# Reading a nanobody interface with a RelE/StbE toxin

The target is a bacterial mRNA interferase toxin of the RelE/StbE family, from a type II toxin-antitoxin system.

Target sequence: MFQLYTTPTFERKLKTFLKRHPELKEEVKKKLNFLITNPFSSQLRVHKLSGKLRNEWALWLTYEYRILFLIESNKIFLTNIGSHDEIY

Starting nanobody, numbered sequentially rather than by an antibody scheme: EVQLVESGGGLVQPGGSLTLSCAASGFTFSESSMAWYRQAPGKKRELVAFIMDVGLKIYMDSVKGRFTISRDNAKNSVYLQMNSLRAEDTAVYYCAARGPDSPNLSWGQGTLVTVSS

All structures and binding outcomes here are computed predictions, with no experiment behind them.

## CDR3 and CDR1 around target T6 and E11

The first mutant is R98Y, in CDR3. Binder R98 lies against target T6 and T7, hydrogen-bonds to both the backbone and side chain of T6, and forms a salt bridge with target E11. Placed in the starting design, our incumbent, the mutation shifts predicted binding very unfavorably. No reliable bound arrangement emerges, plausibly because a rigid, neutral ring cannot reproduce arginine's reach and hydrogen bonding.

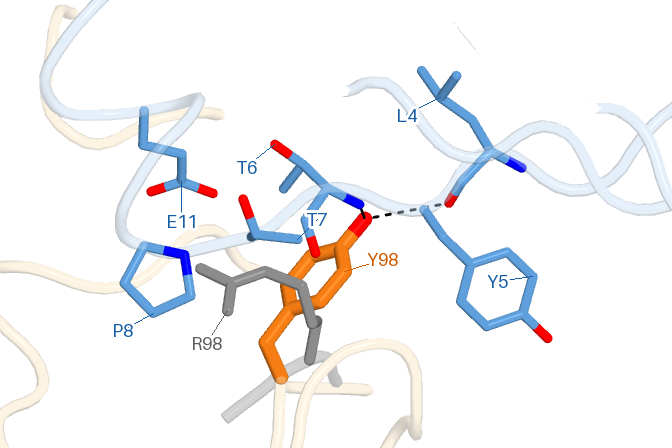
R98Y beside target T6, T7 and E11, with the old side chain gray, the new one orange and target residues blue. These views use one predicted model apiece and draw its polar contacts as dashes; only those that persist from model to model count as bonds in the text.

R98H puts an imidazole in place of the same arginine and its links to target T6, T7 and E11. The mutation weakens predicted binding. H98 rests against target Y5 but keeps none of the original contacts, and is probably too short to reach those polar partners.

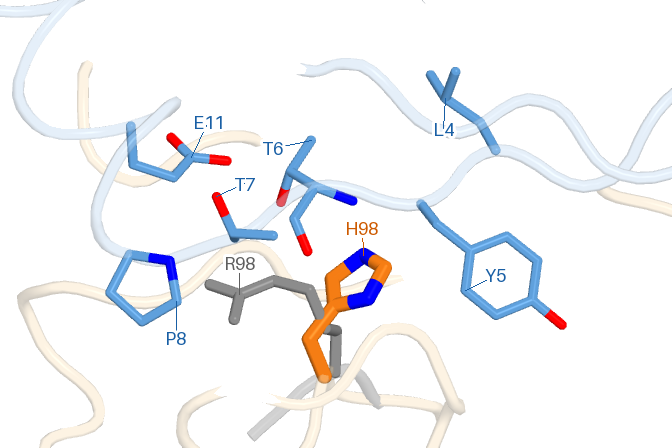
R98H with target Y5, T6, T7 and E11.

In CDR1, S33Y replaces a serine that hydrogen-bonds to target T6 and E11. It yields a binder expected to grip far less firmly than the incumbent. The complex becomes uncertain, and the likely trouble is size: tyrosine has a hydroxyl too, but holds it much farther from the backbone.

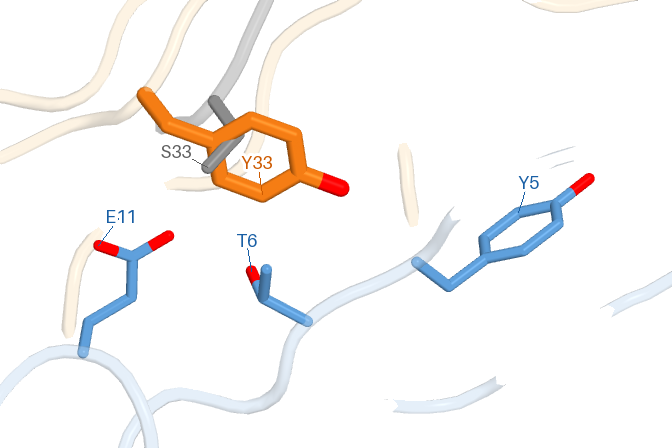
S33Y with target Y5, T6 and E11.

R98L exchanges the arginine bonded to target T6 and E11 for a branched hydrocarbon. Carrying it, the binder is greatly impaired in modelled binding. It finds no dependable placement on the toxin, presumably because a leucine side chain offers neither charge nor hydrogen bonds.

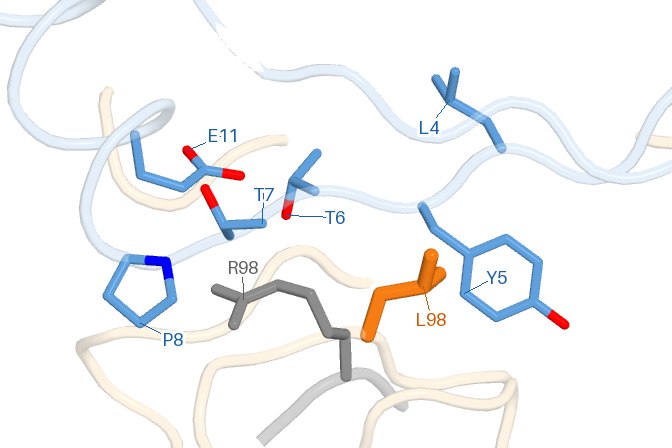
R98L near target T6, T7 and E11.

## The helix bearing target N33, and the strand facing CDR3

I58H alters a CDR2 isoleucine that nestles against L32 and N33 on a target helix. In the incumbent, this shifts computed binding sharply for the worse. The model cannot settle on a complex. A polar ring is probably a poor partner for the nonpolar side chain of target L32.

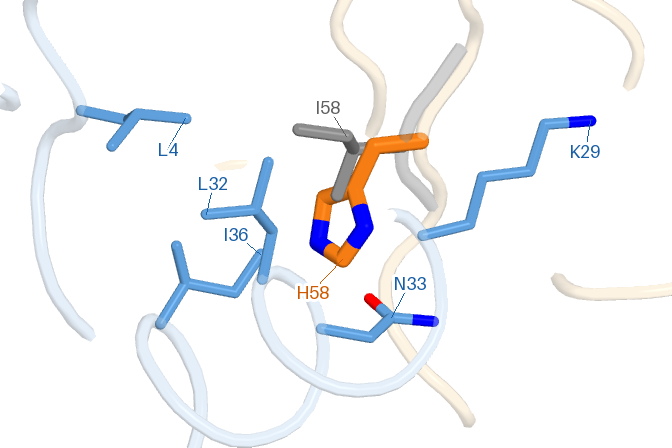
I58H laid onto the earlier design's pose, with target K29, L32, N33 and I36.

I58L keeps the volume and hydrophobicity of the residue touching target L32 and N33, moving only its branch point. It greatly weakens predicted binding. With no trustworthy complex to inspect, the best inference is that shape matters here as well as greasiness.

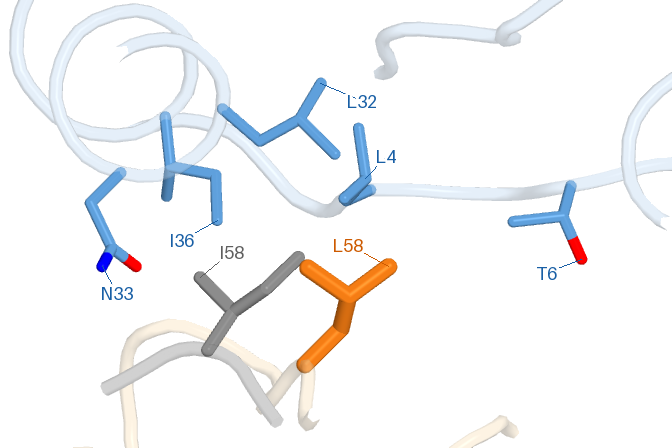
I58L with target L4, L32, N33 and I36.

I58Y brings a large aromatic to the same contact with target L32 and N33. The resulting binder is predicted to hold the toxin far less firmly. Its position is again unresolved, consistent with a site that suits isoleucine's compact, beta-branched shape.

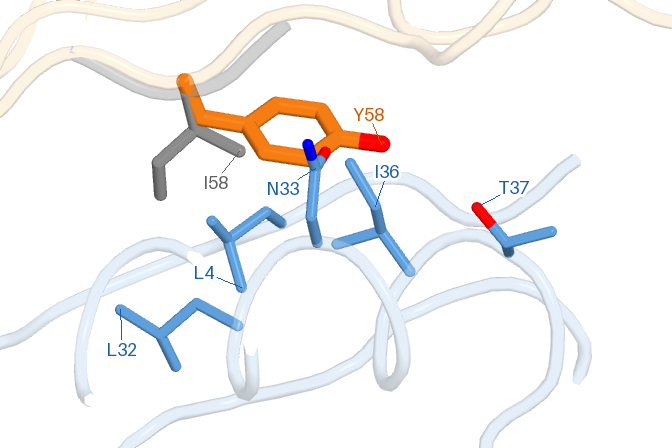
I58Y laid onto the earlier design's pose, with target L32, N33, I36 and T37.

Back in CDR3, R98F substitutes a phenyl ring for the arginine that engages target T6, T7 and E11. With it, computed binding is severely impaired, and no clear docking results. Taken together, the replacements suggest that this position needs a long, flexible, positively charged hydrogen-bond donor.

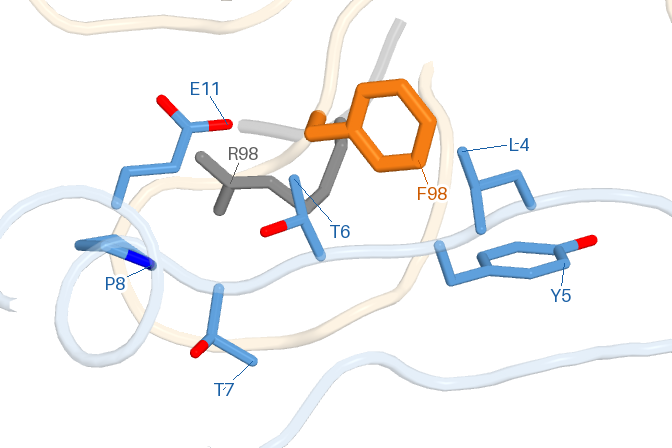
R98F with target Y5, T6, T7 and E11.

Y59F removes the hydroxyl from a CDR2 tyrosine whose contact with target N33 is a hydrogen bond from its own backbone. Introduced into the incumbent, it moves predicted binding strongly downward. The binder has no well-defined placement, which the contacts do not explain, since phenylalanine has the same backbone.

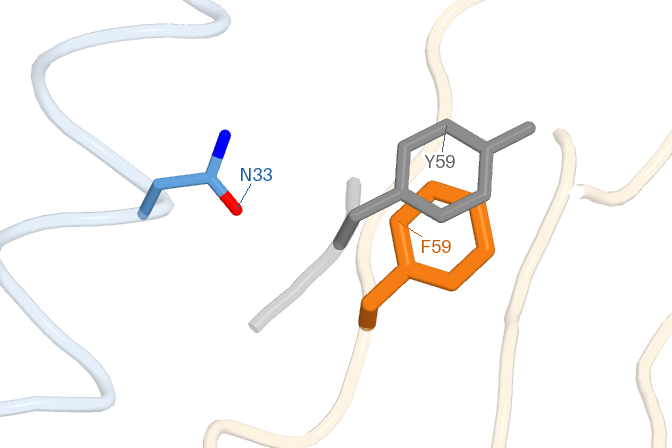
Y59F beside target N33.

Y59M swaps that tyrosine, with its backbone bond to target N33, for a flexible thioether. The mutation strengthens predicted binding, and this mutant becomes the incumbent. M59 keeps the bond, while neighboring binder M60 gains contact with target I36. An unbranched side chain may let this segment settle closer to the helix.

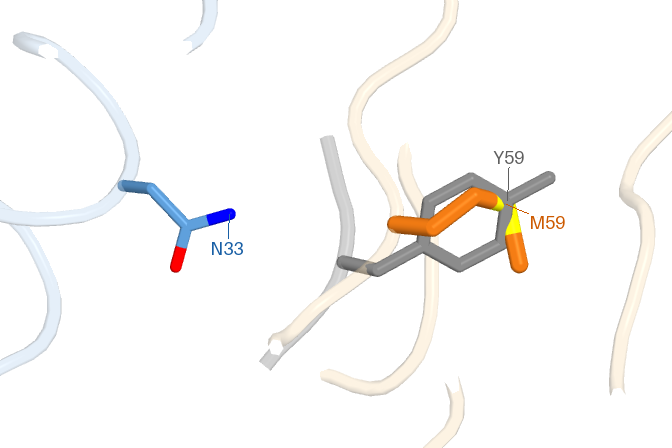
Y59M beside target N33.

I58L is now made alongside M59, in a background where binder I58 leans on target L32. It gives a binder expected to grip much less firmly than the incumbent. L58 still touches L32, but binder W107 loses contact with target Q3. Moving the branch may disturb the seating of the whole nanobody even though the local contact survives.

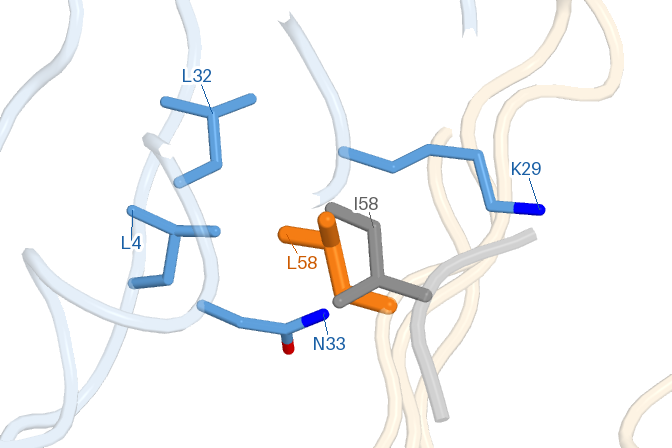
I58L with target L4, K29, L32 and N33.

L105V shortens the CDR3 leucine that lies against Y5 on a target strand. Carrying valine, the binder is much poorer in predicted binding. No convincing complex forms in the model, perhaps because the shorter side chain cannot reach the tyrosine ring.

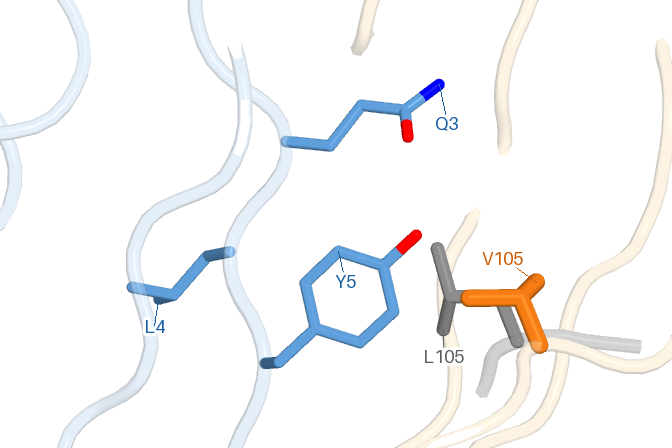
L105V with target Q3, L4 and Y5.

M59L puts a branched side chain on the residue whose backbone bonds to target N33. In the incumbent, it shifts modelled binding very unfavorably, leaving the bound geometry in doubt. Since phenylalanine also fares badly, hydrophobicity alone seems not to account for methionine's advantage, and the contacts offer no firm explanation.

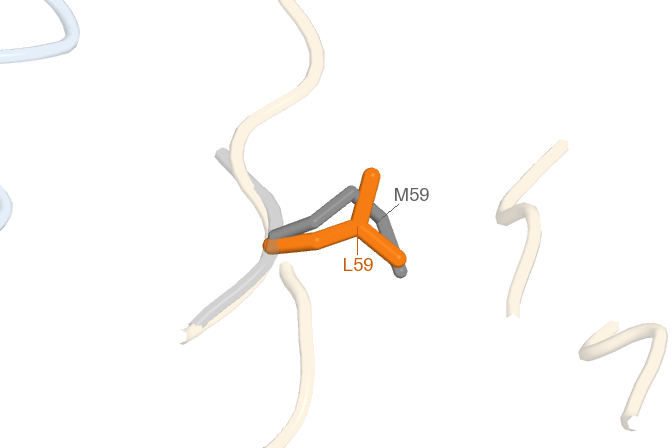
M59L laid onto the earlier design's pose, with no target residue close enough to be drawn.

## Charged residues near target E11, R12 and K29

E31R reverses the charge of a CDR1 residue that has no persistent contact with the toxin. It strengthens computed binding and joins M59 in the incumbent. Binder V54 now touches target E11 and binder D61 hydrogen-bonds to target N33, while binder W107 lets go of target Q3. R31 itself sits near target R12, a like charge that should repel it. Its own surroundings therefore do not explain the gain, which may come from a small adjustment across the interface.

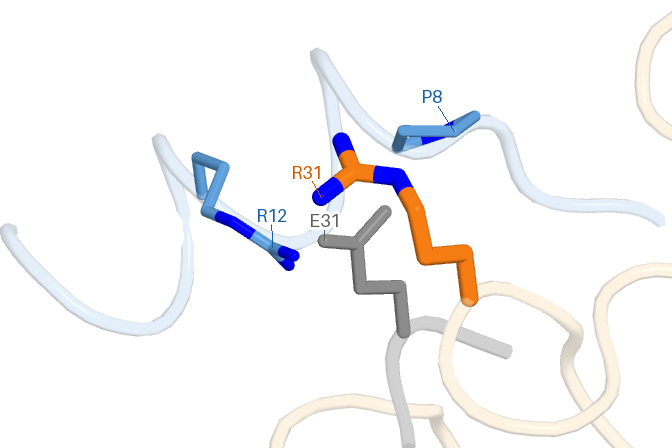
E31R with target P8 and R12.

K57Y replaces a CDR2 lysine that only grazes target K29. This yields a binder predicted to grip far less firmly. Y57 makes no more of K29 than lysine does, and the bond from binder D61 to target N33 disappears. The ring seems to add no useful contact, although that lost bond may not explain so large a drop.

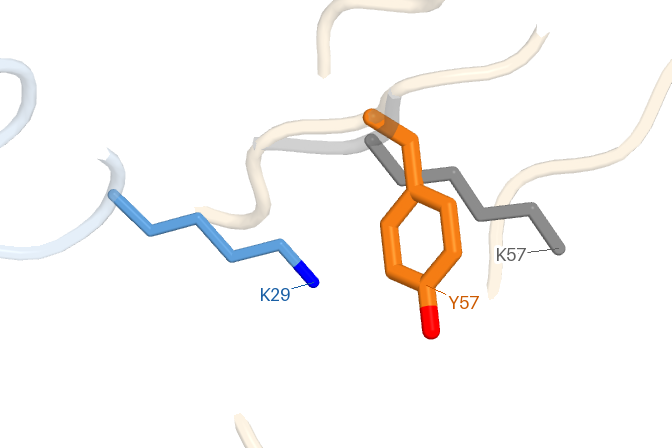
K57Y beside target K29.

D53S removes a negative charge from CDR2. In the incumbent, binder D53 forms a salt bridge with target R12 and a backbone hydrogen bond to target E11, with its carboxylate close to that of E11. Carrying serine, the binder is improved in predicted binding, and the mutation is kept.

S53 gives up the salt bridge, retains the backbone bond and adds a side-chain hydrogen bond to E11. Nearby, binder M52 moves from target E11 onto T6 and F10, and binder V54 moves from target E11 onto L14, while binder M60 loses contact with target N33. Turning a repulsion into a hydrogen bond, with more hydrophobic contact next door, probably outweighs the lost ion pair.

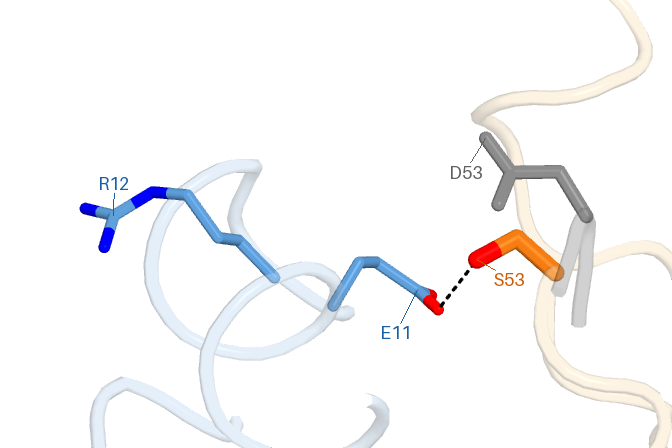
D53S with target E11 and R12.

## The target strand from Q3 to T6

L105Y enlarges a CDR3 residue that by now touches target Q3 and Y5 and bonds to Y5 through its own backbone. Placed in the incumbent, it shifts predicted binding steeply downward. Y105 stays against Y5 and hydrogen-bonds to the backbone of target L4, but loses the Q3 contact and the bond to Y5. Binder P103 also loses its backbone bond to target K75, and binder M60 replaces E46 against target M1. The ring probably displaces CDR3, so leucine may be the size that fits between valine and tyrosine.

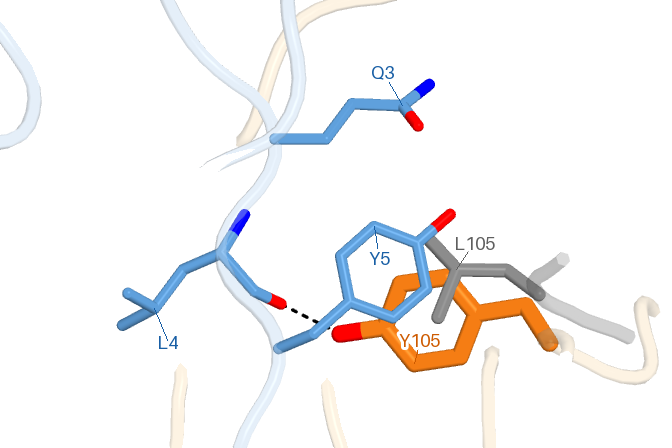
L105Y with target Q3, L4 and Y5.

F50Y adds a hydroxyl to the CDR2 phenylalanine that covers target L4 and T6. It greatly weakens modelled binding. Y50 keeps L4 but loses T6, and binder M52 comes back against target E11. There is likely little room for a polar group at the tip of this ring.

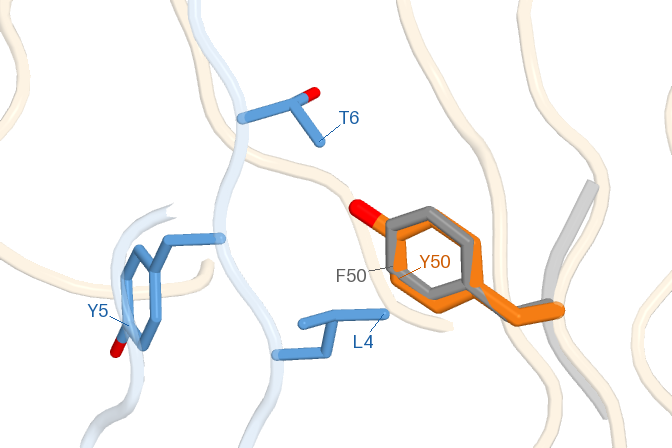
F50Y with target L4, Y5 and T6.

S33T adds a methyl group to the CDR1 serine bonded to target T6 and E11. The mutant is expected to hold the toxin far less firmly than the incumbent. T33 preserves both hydrogen bonds, but binder Y37 loses its bond to the backbone of target L4, and binder M52 comes away from target T6 and F10. As with tyrosine, extra bulk seems to be the problem, here at the expense of neighboring contacts.

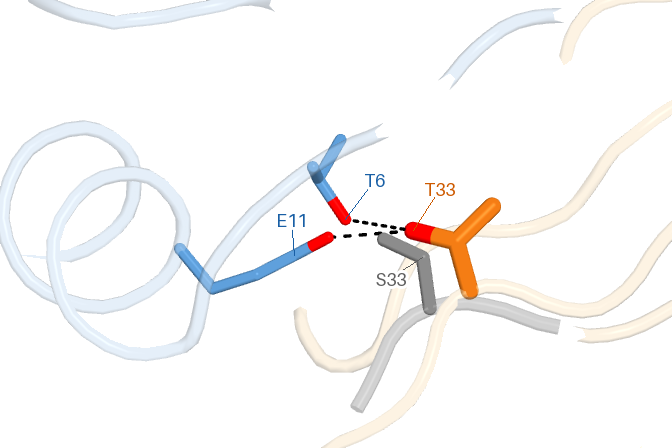
S33T with target T6 and E11.

## The interface as a whole

The best design carries E31R, D53S and Y59M. Its predicted binding is far better than that of the starting nanobody, and its interface is modelled with confidence.

Final sequence: EVQLVESGGGLVQPGGSLTLSCAASGFTFSRSSMAWYRQAPGKKRELVAFIMSVGLKIMMDSVKGRFTISRDNAKNSVYLQMNSLRAEDTAVYYCAARGPDSPNLSWGQGTLVTVSS

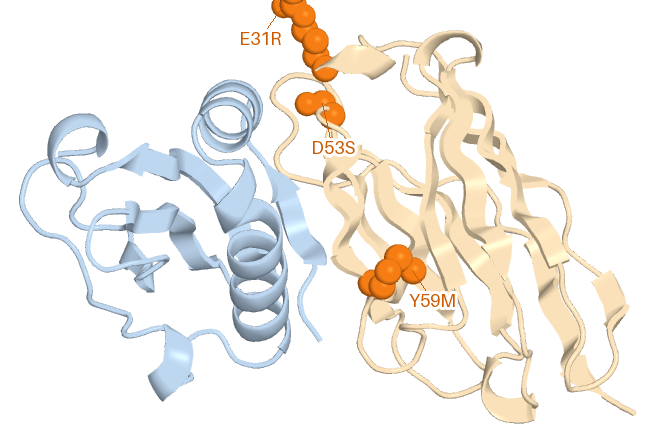
The final complex, with the target pale blue, the binder pale orange and the side chains changed by E31R, D53S and Y59M as orange spheres.

Along the target strand from Q3 to T6, the predictions favor closely fitted side chains supported by backbone hydrogen bonds. Binder Y37 bonds to the backbone of target L4, a plain phenyl ring at binder position 50 covers L4 and T6, and leucine at 105 meets Q3 and Y5. Beside it, binder P103 and N104 bond to target K75. Arginine is preferred at binder position 98. In the final complex it lies against target Y5 and F77 and still bonds to the T6 backbone, but no longer pairs with E11, so its value probably goes beyond that salt bridge.

Around target E11, the predictions favor small hydroxyl-bearing side chains, with serine preferred to bulkier residues at binder position 33 and to aspartate at 53. The target helices take hydrophobic partners: binder M52 and V54 over target F10, L14 and K15, binder L56 against target L18, K25 and K29, binder I58 on target L32, and binder L47 and M60 on target I36. Arginine at 31, lysine at 57 and methionine at 59 are also favored in the binder, apparently for indirect reasons.

The changes to avoid, by these predictions, are rings at binder positions 33, 57, 58, 98 and 105, and a carboxylate next to target E11. Conservative swaps deserve equal caution, since a moved branch at 58, a shorter chain at 105, an added methyl at 33 and an added hydroxyl at 50 each cost a great deal of predicted binding.